Scientist: The target is the RovC-like DNA binding domain-containing protein, a T6SS transcription factor from Mesorhizobium.

Target sequence: MEYRAVTKVTTKPGIKEEVPWSDSLTTYDKQHFTTYMRLLDAAADDASREEIAQGILGIDPVQEPERAQKAVRSHLDRANWMVTTGYKEVTTGYKELFAG

Starting nanobody, numbered sequentially along the chain: QLQLQESGPGLVKPSETLSLTCTVSGGSSNIGLQRLGWIRQPPGKGLEWIGHILGGRFTLYNPSLENRVTISVDTSKNQFSLKLSSVTAADTAVYYCARLQFGSDGGPYFAYRGQGTLVTVSS

The two are predicted to dock like this:
Amino acid sequence: MEYRAVTKVTTKPGIKEEVPWSDSLTTYDKQHFTTYMRLLDAAADDASREEIAQGILGIDPVQEPERAQKAVRSHLDRANWMVTTGYKEVTTGYKELFAG
Amino acid sequence: QLQLQESGPGLVKPSETLSLTCTVSGGSSNIGLQRLGWIRQPPGKGLEWIGHILGGRFTLYNPSLENRVTISVDTSKNQFSLKLSSVTAADTAVYYCARLQFGSDGGPYFAYRGQGTLVTVSS
């Protein structure tokens, strides 16, 4: 049985190579919040960086290997910050994913 | 692959604490990176999300239950637990432990779920 929150898919600009960084949530973070969550899921399943780049970030790791590597690293670093140091900053947005 | 198994008492007295454990086996060795949680289904009703924990420390609970619920992880035993205090007959349900993931549509779903265990609250 699947638990489902109401989620709006928003078309937005492409994935950045380097995530904008702040001690609080950024506009970029809010626009890509579920992407960060999917990145954490993939990491928990031991997905390779190439799999994450192509499957989640939409970057072809064969055509753009340096961009793929940098984008995966920066997004994973930001996602890890969200669920460790910054989790209180993200709690409201996280709860909205589970609003039913 | 990934398997989840609930364990704990099937009968709990009103006002006491319901306590369940979920043992995680198979799949990834990184239980500390997974979103692990509990859902329940009262008789004749739909599934209700209770809450989950990520990274062994980031908890999120259903607002209707958050005053009474605690979810915790023991990574050394590959287990996580549910404690629901001050139970009443309304807490009678089949309880499932589960792993949550986010799909390509951006919504959360329960990717893996245990078989469920009935907990009855009765005098």

Colleague: Every structure and binding change here is computed from modelled interfaces, not measured.

Scientist: The first mutant makes the binder changes S28R, R35V and G106S. S28 hydrogen-bonds to the target's A44 backbone, and G106 grazes its T34 and L97. R35 forms a salt bridge with target D41 and hydrogen bonds with Y94 and the M37 backbone. What happens?

Colleague: It is disfavored by the calculation, so the starting design remains our template. No reliable pose emerges. Losing the arginine's polar contacts is a plausible cause, though the changes aren't separated.

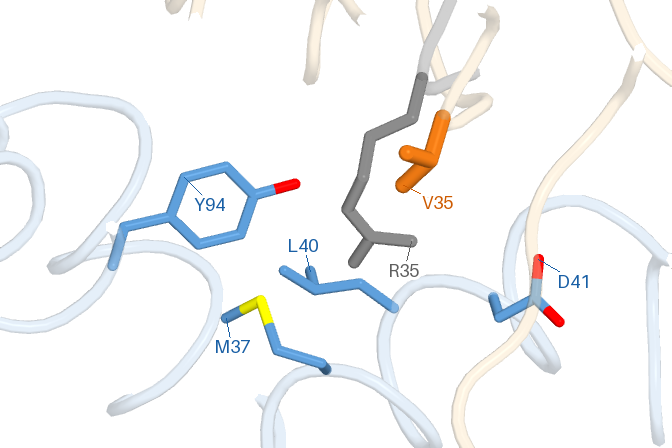
R35V is shown with the old side chain gray, the new one orange, and target M37, D41 and Y94 blue. The close-ups each come from a single predicted structure, whose polar contacts are dashed; some don't hold up in repeat predictions, and the text doesn't count them.

Scientist: What about Q101L, where the glutamine rests against target D41?

Colleague: That comes out ahead in the prediction and becomes the template. Leucine also lies against D41, so the contacts don't explain the gain.

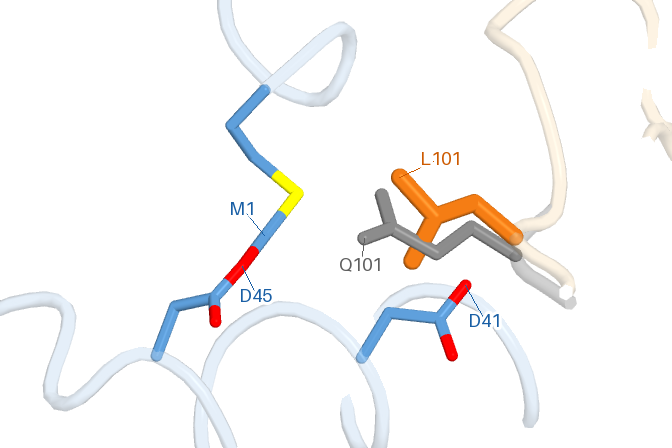
Q101L appears with target M1, D41 and D45.

Scientist: Take Q34Y, L60I and F102Y. On the target, Q34 brushes A44, L60 touches K95 and F98, and F102 meets M37, L97 and F98 while its backbone hydrogen-bonds to D41.

Colleague: The set is predicted to be beneficial, and all three carry forward. The pose shifts, with Y34 against target A44 and I60 against target Y94. Y102 keeps the backbone bond and contacts target F33, T34, M37 and R38, while binder E66 pairs with target K95. The fit along that helix may improve, but no single change can take the credit.

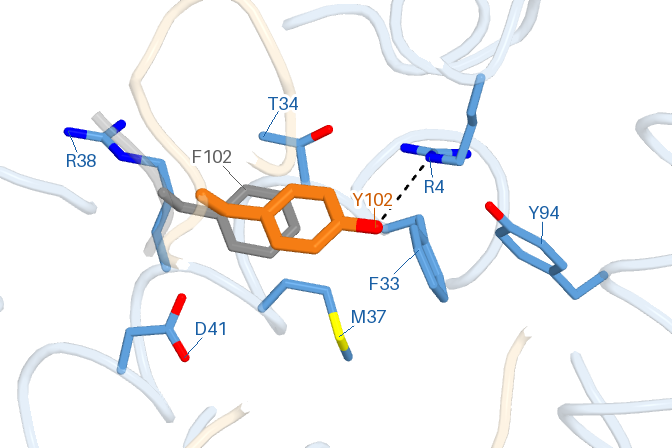
F102Y is shown near target F33, T34, M37 and R38, with the old binder overlaid on the new pose.

Scientist: And R35Y with F58I? R35 engages target M37 and D41, and F58 sits among target F33, M37, V83 and V90.

Colleague: The pair comes out far behind in the prediction. Y35 touches target F98 instead, and I58 meets target Y87 and V90. Tyrosine cannot replace the salt bridge, and isoleucine probably covers the hydrophobic patch less well than a ring.

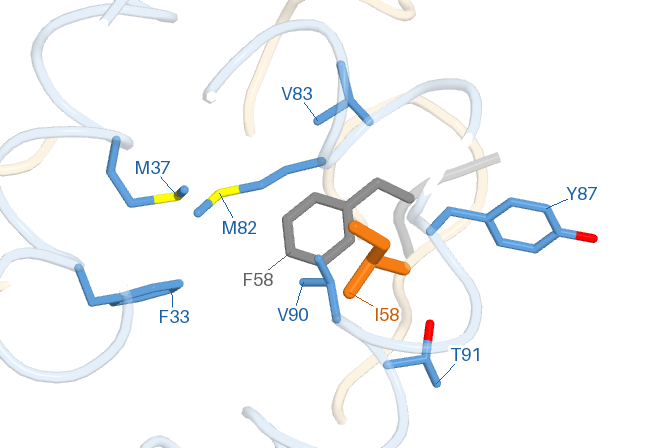
F58I is drawn with target F33, M37, V83, Y87 and V90.

Scientist: How about R57Q and P108A? R57 leans on target Y87, and P108 just reaches target Y3.

Colleague: They are predicted to be deleterious together. Q57 only skims Y87, A108 meets target F98, and binder R35 loses its hydrogen bond to target M37. The new contacts apparently don't repay the losses.

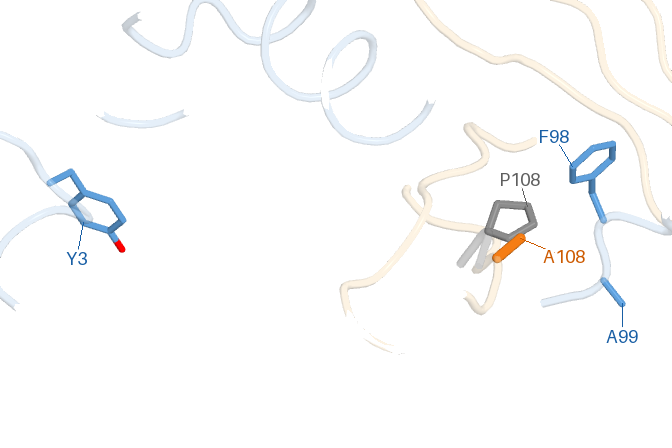
P108A is shown beside target Y3, F98 and A99.

Scientist: Consider Y102F with G107R. Y102 lies along target F33, T34, M37 and R38, and G107 lightly touches target R4 and T7.

Colleague: This is predicted to be about neutral, so the template stays. In a shifted pose, F102 contacts target M37 and L97, while R107 finds no lasting partner. The tyrosine hydroxyl seems dispensable, at least in this combination.

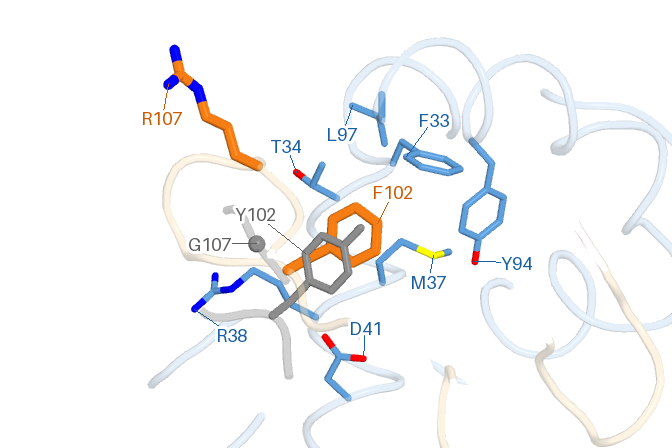
Y102F and G107R appear with target M37, R38, D41 and L97.

Scientist: What do R99G and L100F do? R99 forms a salt bridge with target D45, and L100 hardly contacts target D41.

Colleague: The calculation strongly disfavors them and cannot place the binder with confidence. The missing charge pair is a likely cause, though glycine's flexibility or phenylalanine's bulk could contribute.

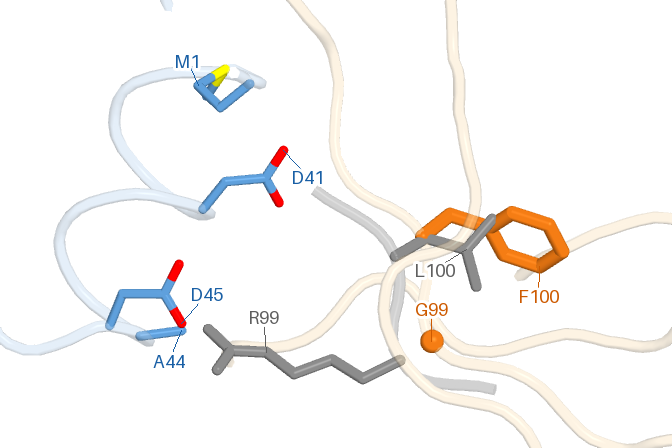
R99G and L100F are drawn with target D41, A44 and D45.

Scientist: Next are I60L, Y102H and F110I. I60 touches target Y94, Y102 covers target F33, T34, M37 and R38, and F110 has no consistent partner.

Colleague: This mutant falls far behind in the prediction. L60 touches target Y94 and K95, and I110 remains unengaged. H102 keeps its backbone bond, but of those four residues it retains only M37. A smaller, more polar ring may fill that surface poorly.

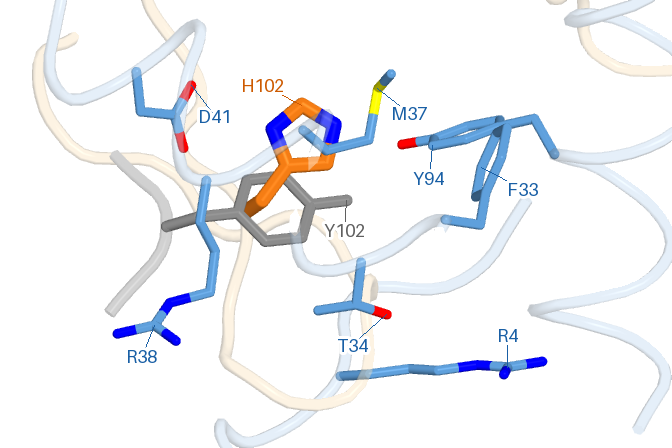
Y102H is shown with target F33, T34, M37 and R38.

Scientist: And F58V with R99E, at the contacts with the target's hydrophobic patch and its D45?

Colleague: They are predicted to be strongly deleterious, with no dependable pose. Glutamate would be expected to repel D45, and valine offers the patch much less surface.

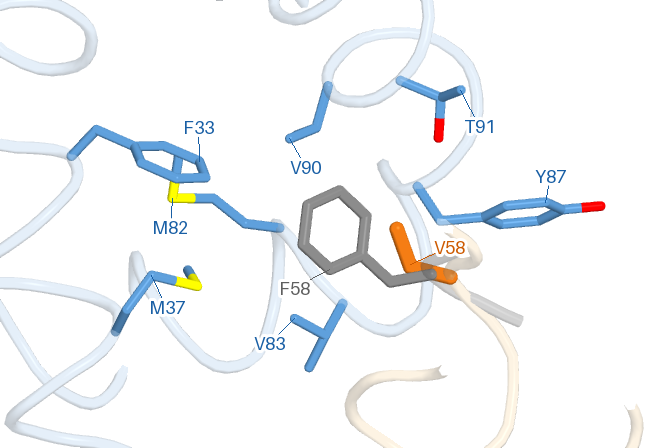
F58V is overlaid on the earlier pose, near target F33, V83 and V90.

Scientist: Suppose the changes are R99A, L100V and S104T. R99 pairs with target D45, while L100 and S104 graze target D41 and R38, respectively.

Colleague: That is heavily disfavored by the calculation, and the binder's placement is uncertain. Suspicion again falls on losing R99, though it isn't isolated here.

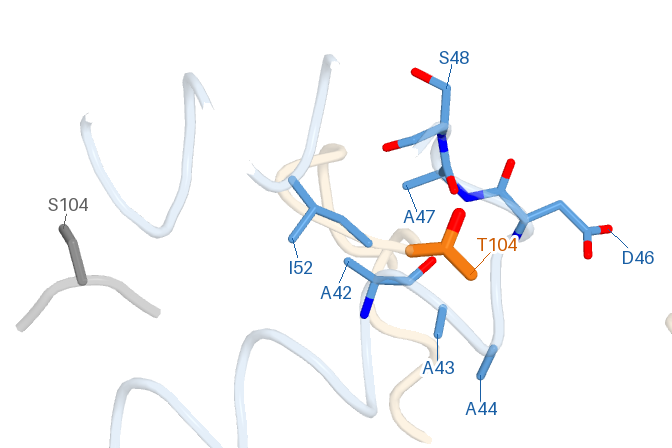
S104T is superimposed on the earlier pose, with target A42, A43, A44 and D46.

Scientist: What about R99Y alone, at that same salt bridge to target D45?

Colleague: It comes out far behind in the prediction, without a trustworthy pose. This isolates position 99. Since small, acidic and aromatic replacements all accompany large setbacks, the positive charge facing D45 probably matters.

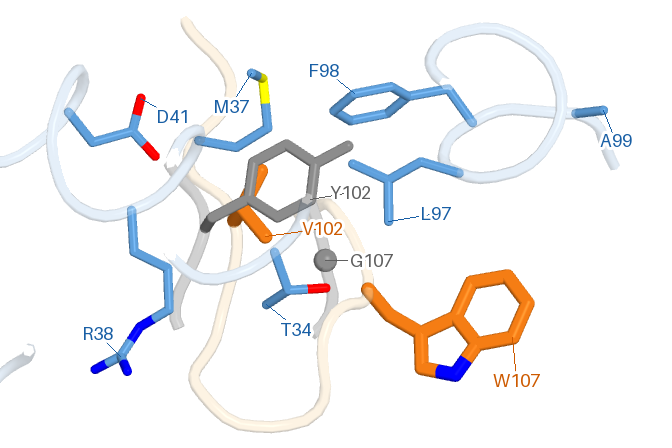
Y102V and G107W are drawn with target M37, R38, D41 and F98.

Scientist: How do Y102V and G107W compare with the same template? Y102 spans target F33, T34, M37 and R38, and G107 skims target R4 and T7.

Colleague: The calculation disfavors them. The pose moves, V102 meets target M37, R38 and F98, and W107 makes no stable contact. Binder E66 also loses target K95. Valine may be too short to stand in for a ring.

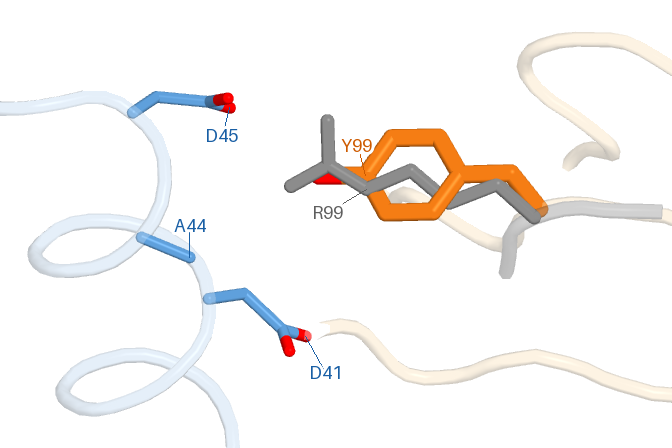
R99Y is overlaid on the earlier pose, with target D41, A44 and D45.

Scientist: Now take S104A and F110I. S104 only brushes target R38, and F110 has no regular contact.

Colleague: The pair is favored by the calculation and joins the template. A104 settles against R38, while I110 still lacks a steady partner. A methyl group may suit the arginine's aliphatic stem, though an indirect effect of I110 is possible.

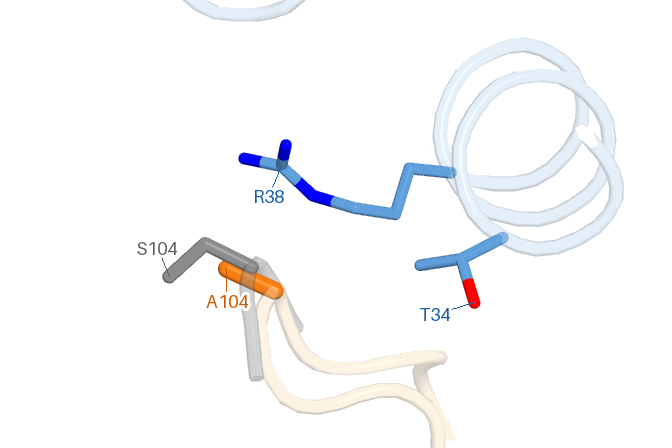
S104A appears beside target T34 and R38.

Scientist: What about Y102W and A104D? Y102 now touches target T34, M37 and R38, and A104 touches that same R38.

Colleague: They come out ahead in the prediction, and both are kept. W102 preserves those contacts and the backbone bond, adds target F33 and Y94, and hydrogen-bonds to T34. D104 forms a salt bridge with R38, and binder D105 gains one with target R4. The broader ring and the complementary charge could both contribute.

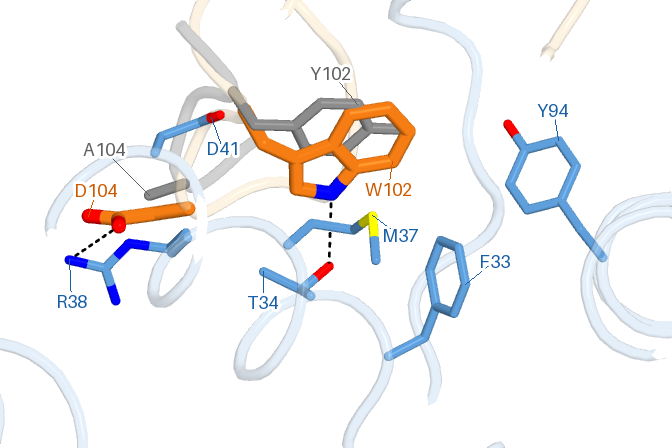
Y102W and A104D are shown with target F33, T34, M37, R38 and Y94.

Scientist: And P108N? The proline's backbone now hydrogen-bonds to target R4.

Colleague: It is predicted to be strongly deleterious. N108 has no lasting contact, the pose shifts, and binder R35 loses target M37 and D41. Proline's rigidity may hold CDR3 in a shape that supports contacts elsewhere.

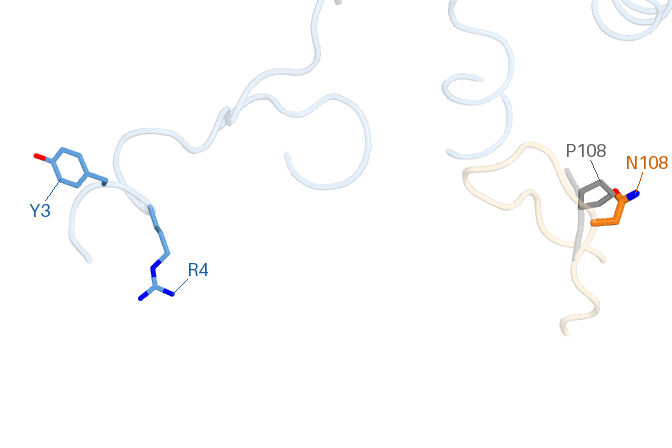
P108N is drawn near target Y3 and R4.

Scientist: How about T59I with P108T? T59 grazes target T91, and P108 has that bond to target R4.

Colleague: This mutant comes out behind in the prediction. I59 still only grazes T91, T108 is unengaged, and binder R35 again loses its partners. That fits a structural role for proline.

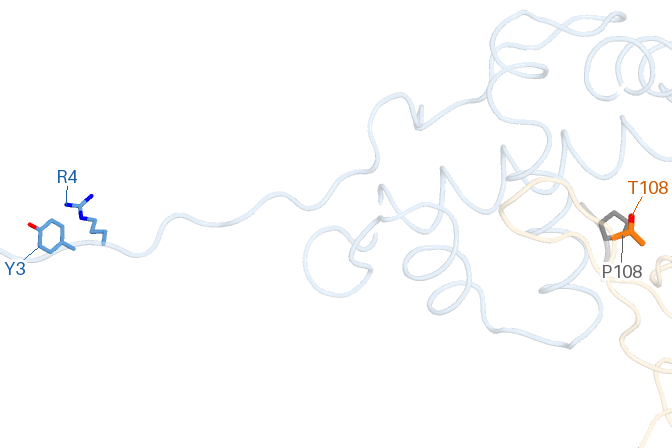
P108T appears with target Y3 and R4.

Scientist: What does D105V do, given the aspartate's salt bridge with target R4?

Colleague: The prediction is essentially unchanged, and the template keeps D105. Valine has no steady target contact, so that bridge seems to add little, perhaps because water competes for the charges.

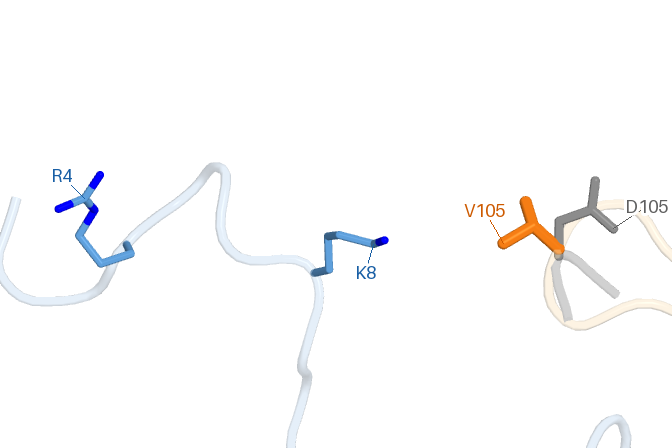
D105V is shown beside target R4 and K8.

Scientist: And R35K with D105G? R35 holds target M37 and D41, and D105 pairs with target R4.

Colleague: The combination is disfavored by the calculation. K35 makes the same contacts as arginine, while G105 loses a bridge that looked dispensable, so the contacts don't explain it. Lysine's geometry or glycine's flexibility might be responsible.

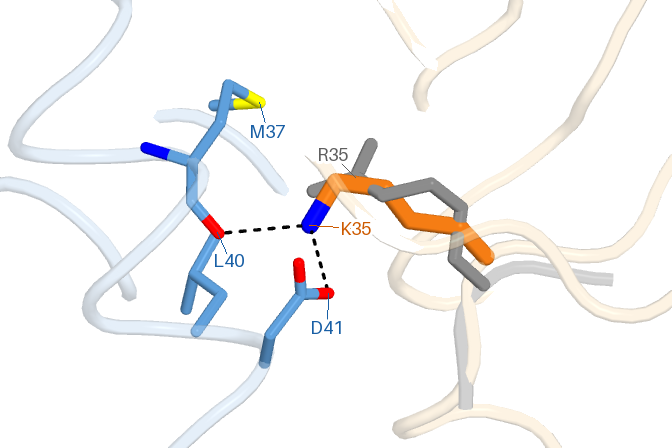
R35K is drawn with target M37, L40 and D41.

Scientist: Which design is best overall?

Colleague: The template carrying Q34Y, L60I, Q101L, F102W, S104D and F110I relative to the start. It comes out far ahead of the starting design in the prediction, with a confidently modelled interface.

Final sequence: QLQLQESGPGLVKPSETLSLTCTVSGGSSNIGLYRLGWIRQPPGKGLEWIGHILGGRFTIYNPSLENRVTISVDTSKNQFSLKLSSVTAADTAVYYCARLLWGDDGGPYIAYRGQGTLVTVSS

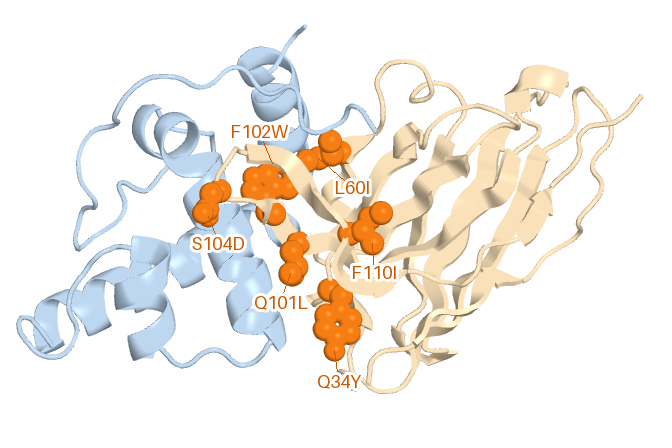
The final complex shows the target pale blue, the binder pale orange, and side chains differing from the start as orange spheres.

Scientist: So what does this target want from a binder?

Colleague: The predictions favor arginines at binder positions 35 and 99, facing target D41 and D45. They favor a large aromatic at 102 against the target helix around M37, with tryptophan doing best alongside an aspartate at 104 that pairs with target R38. They also favor phenylalanine at 58 for the target's V83 and V90 patch, leucine at 101, and proline at 108. Position 105 tolerates valine.

Avoid replacing either arginine or the proline, or shrinking the side chains at 58 and 102. The warnings for 99 and 108 are firmest, because the others rest on combined changes.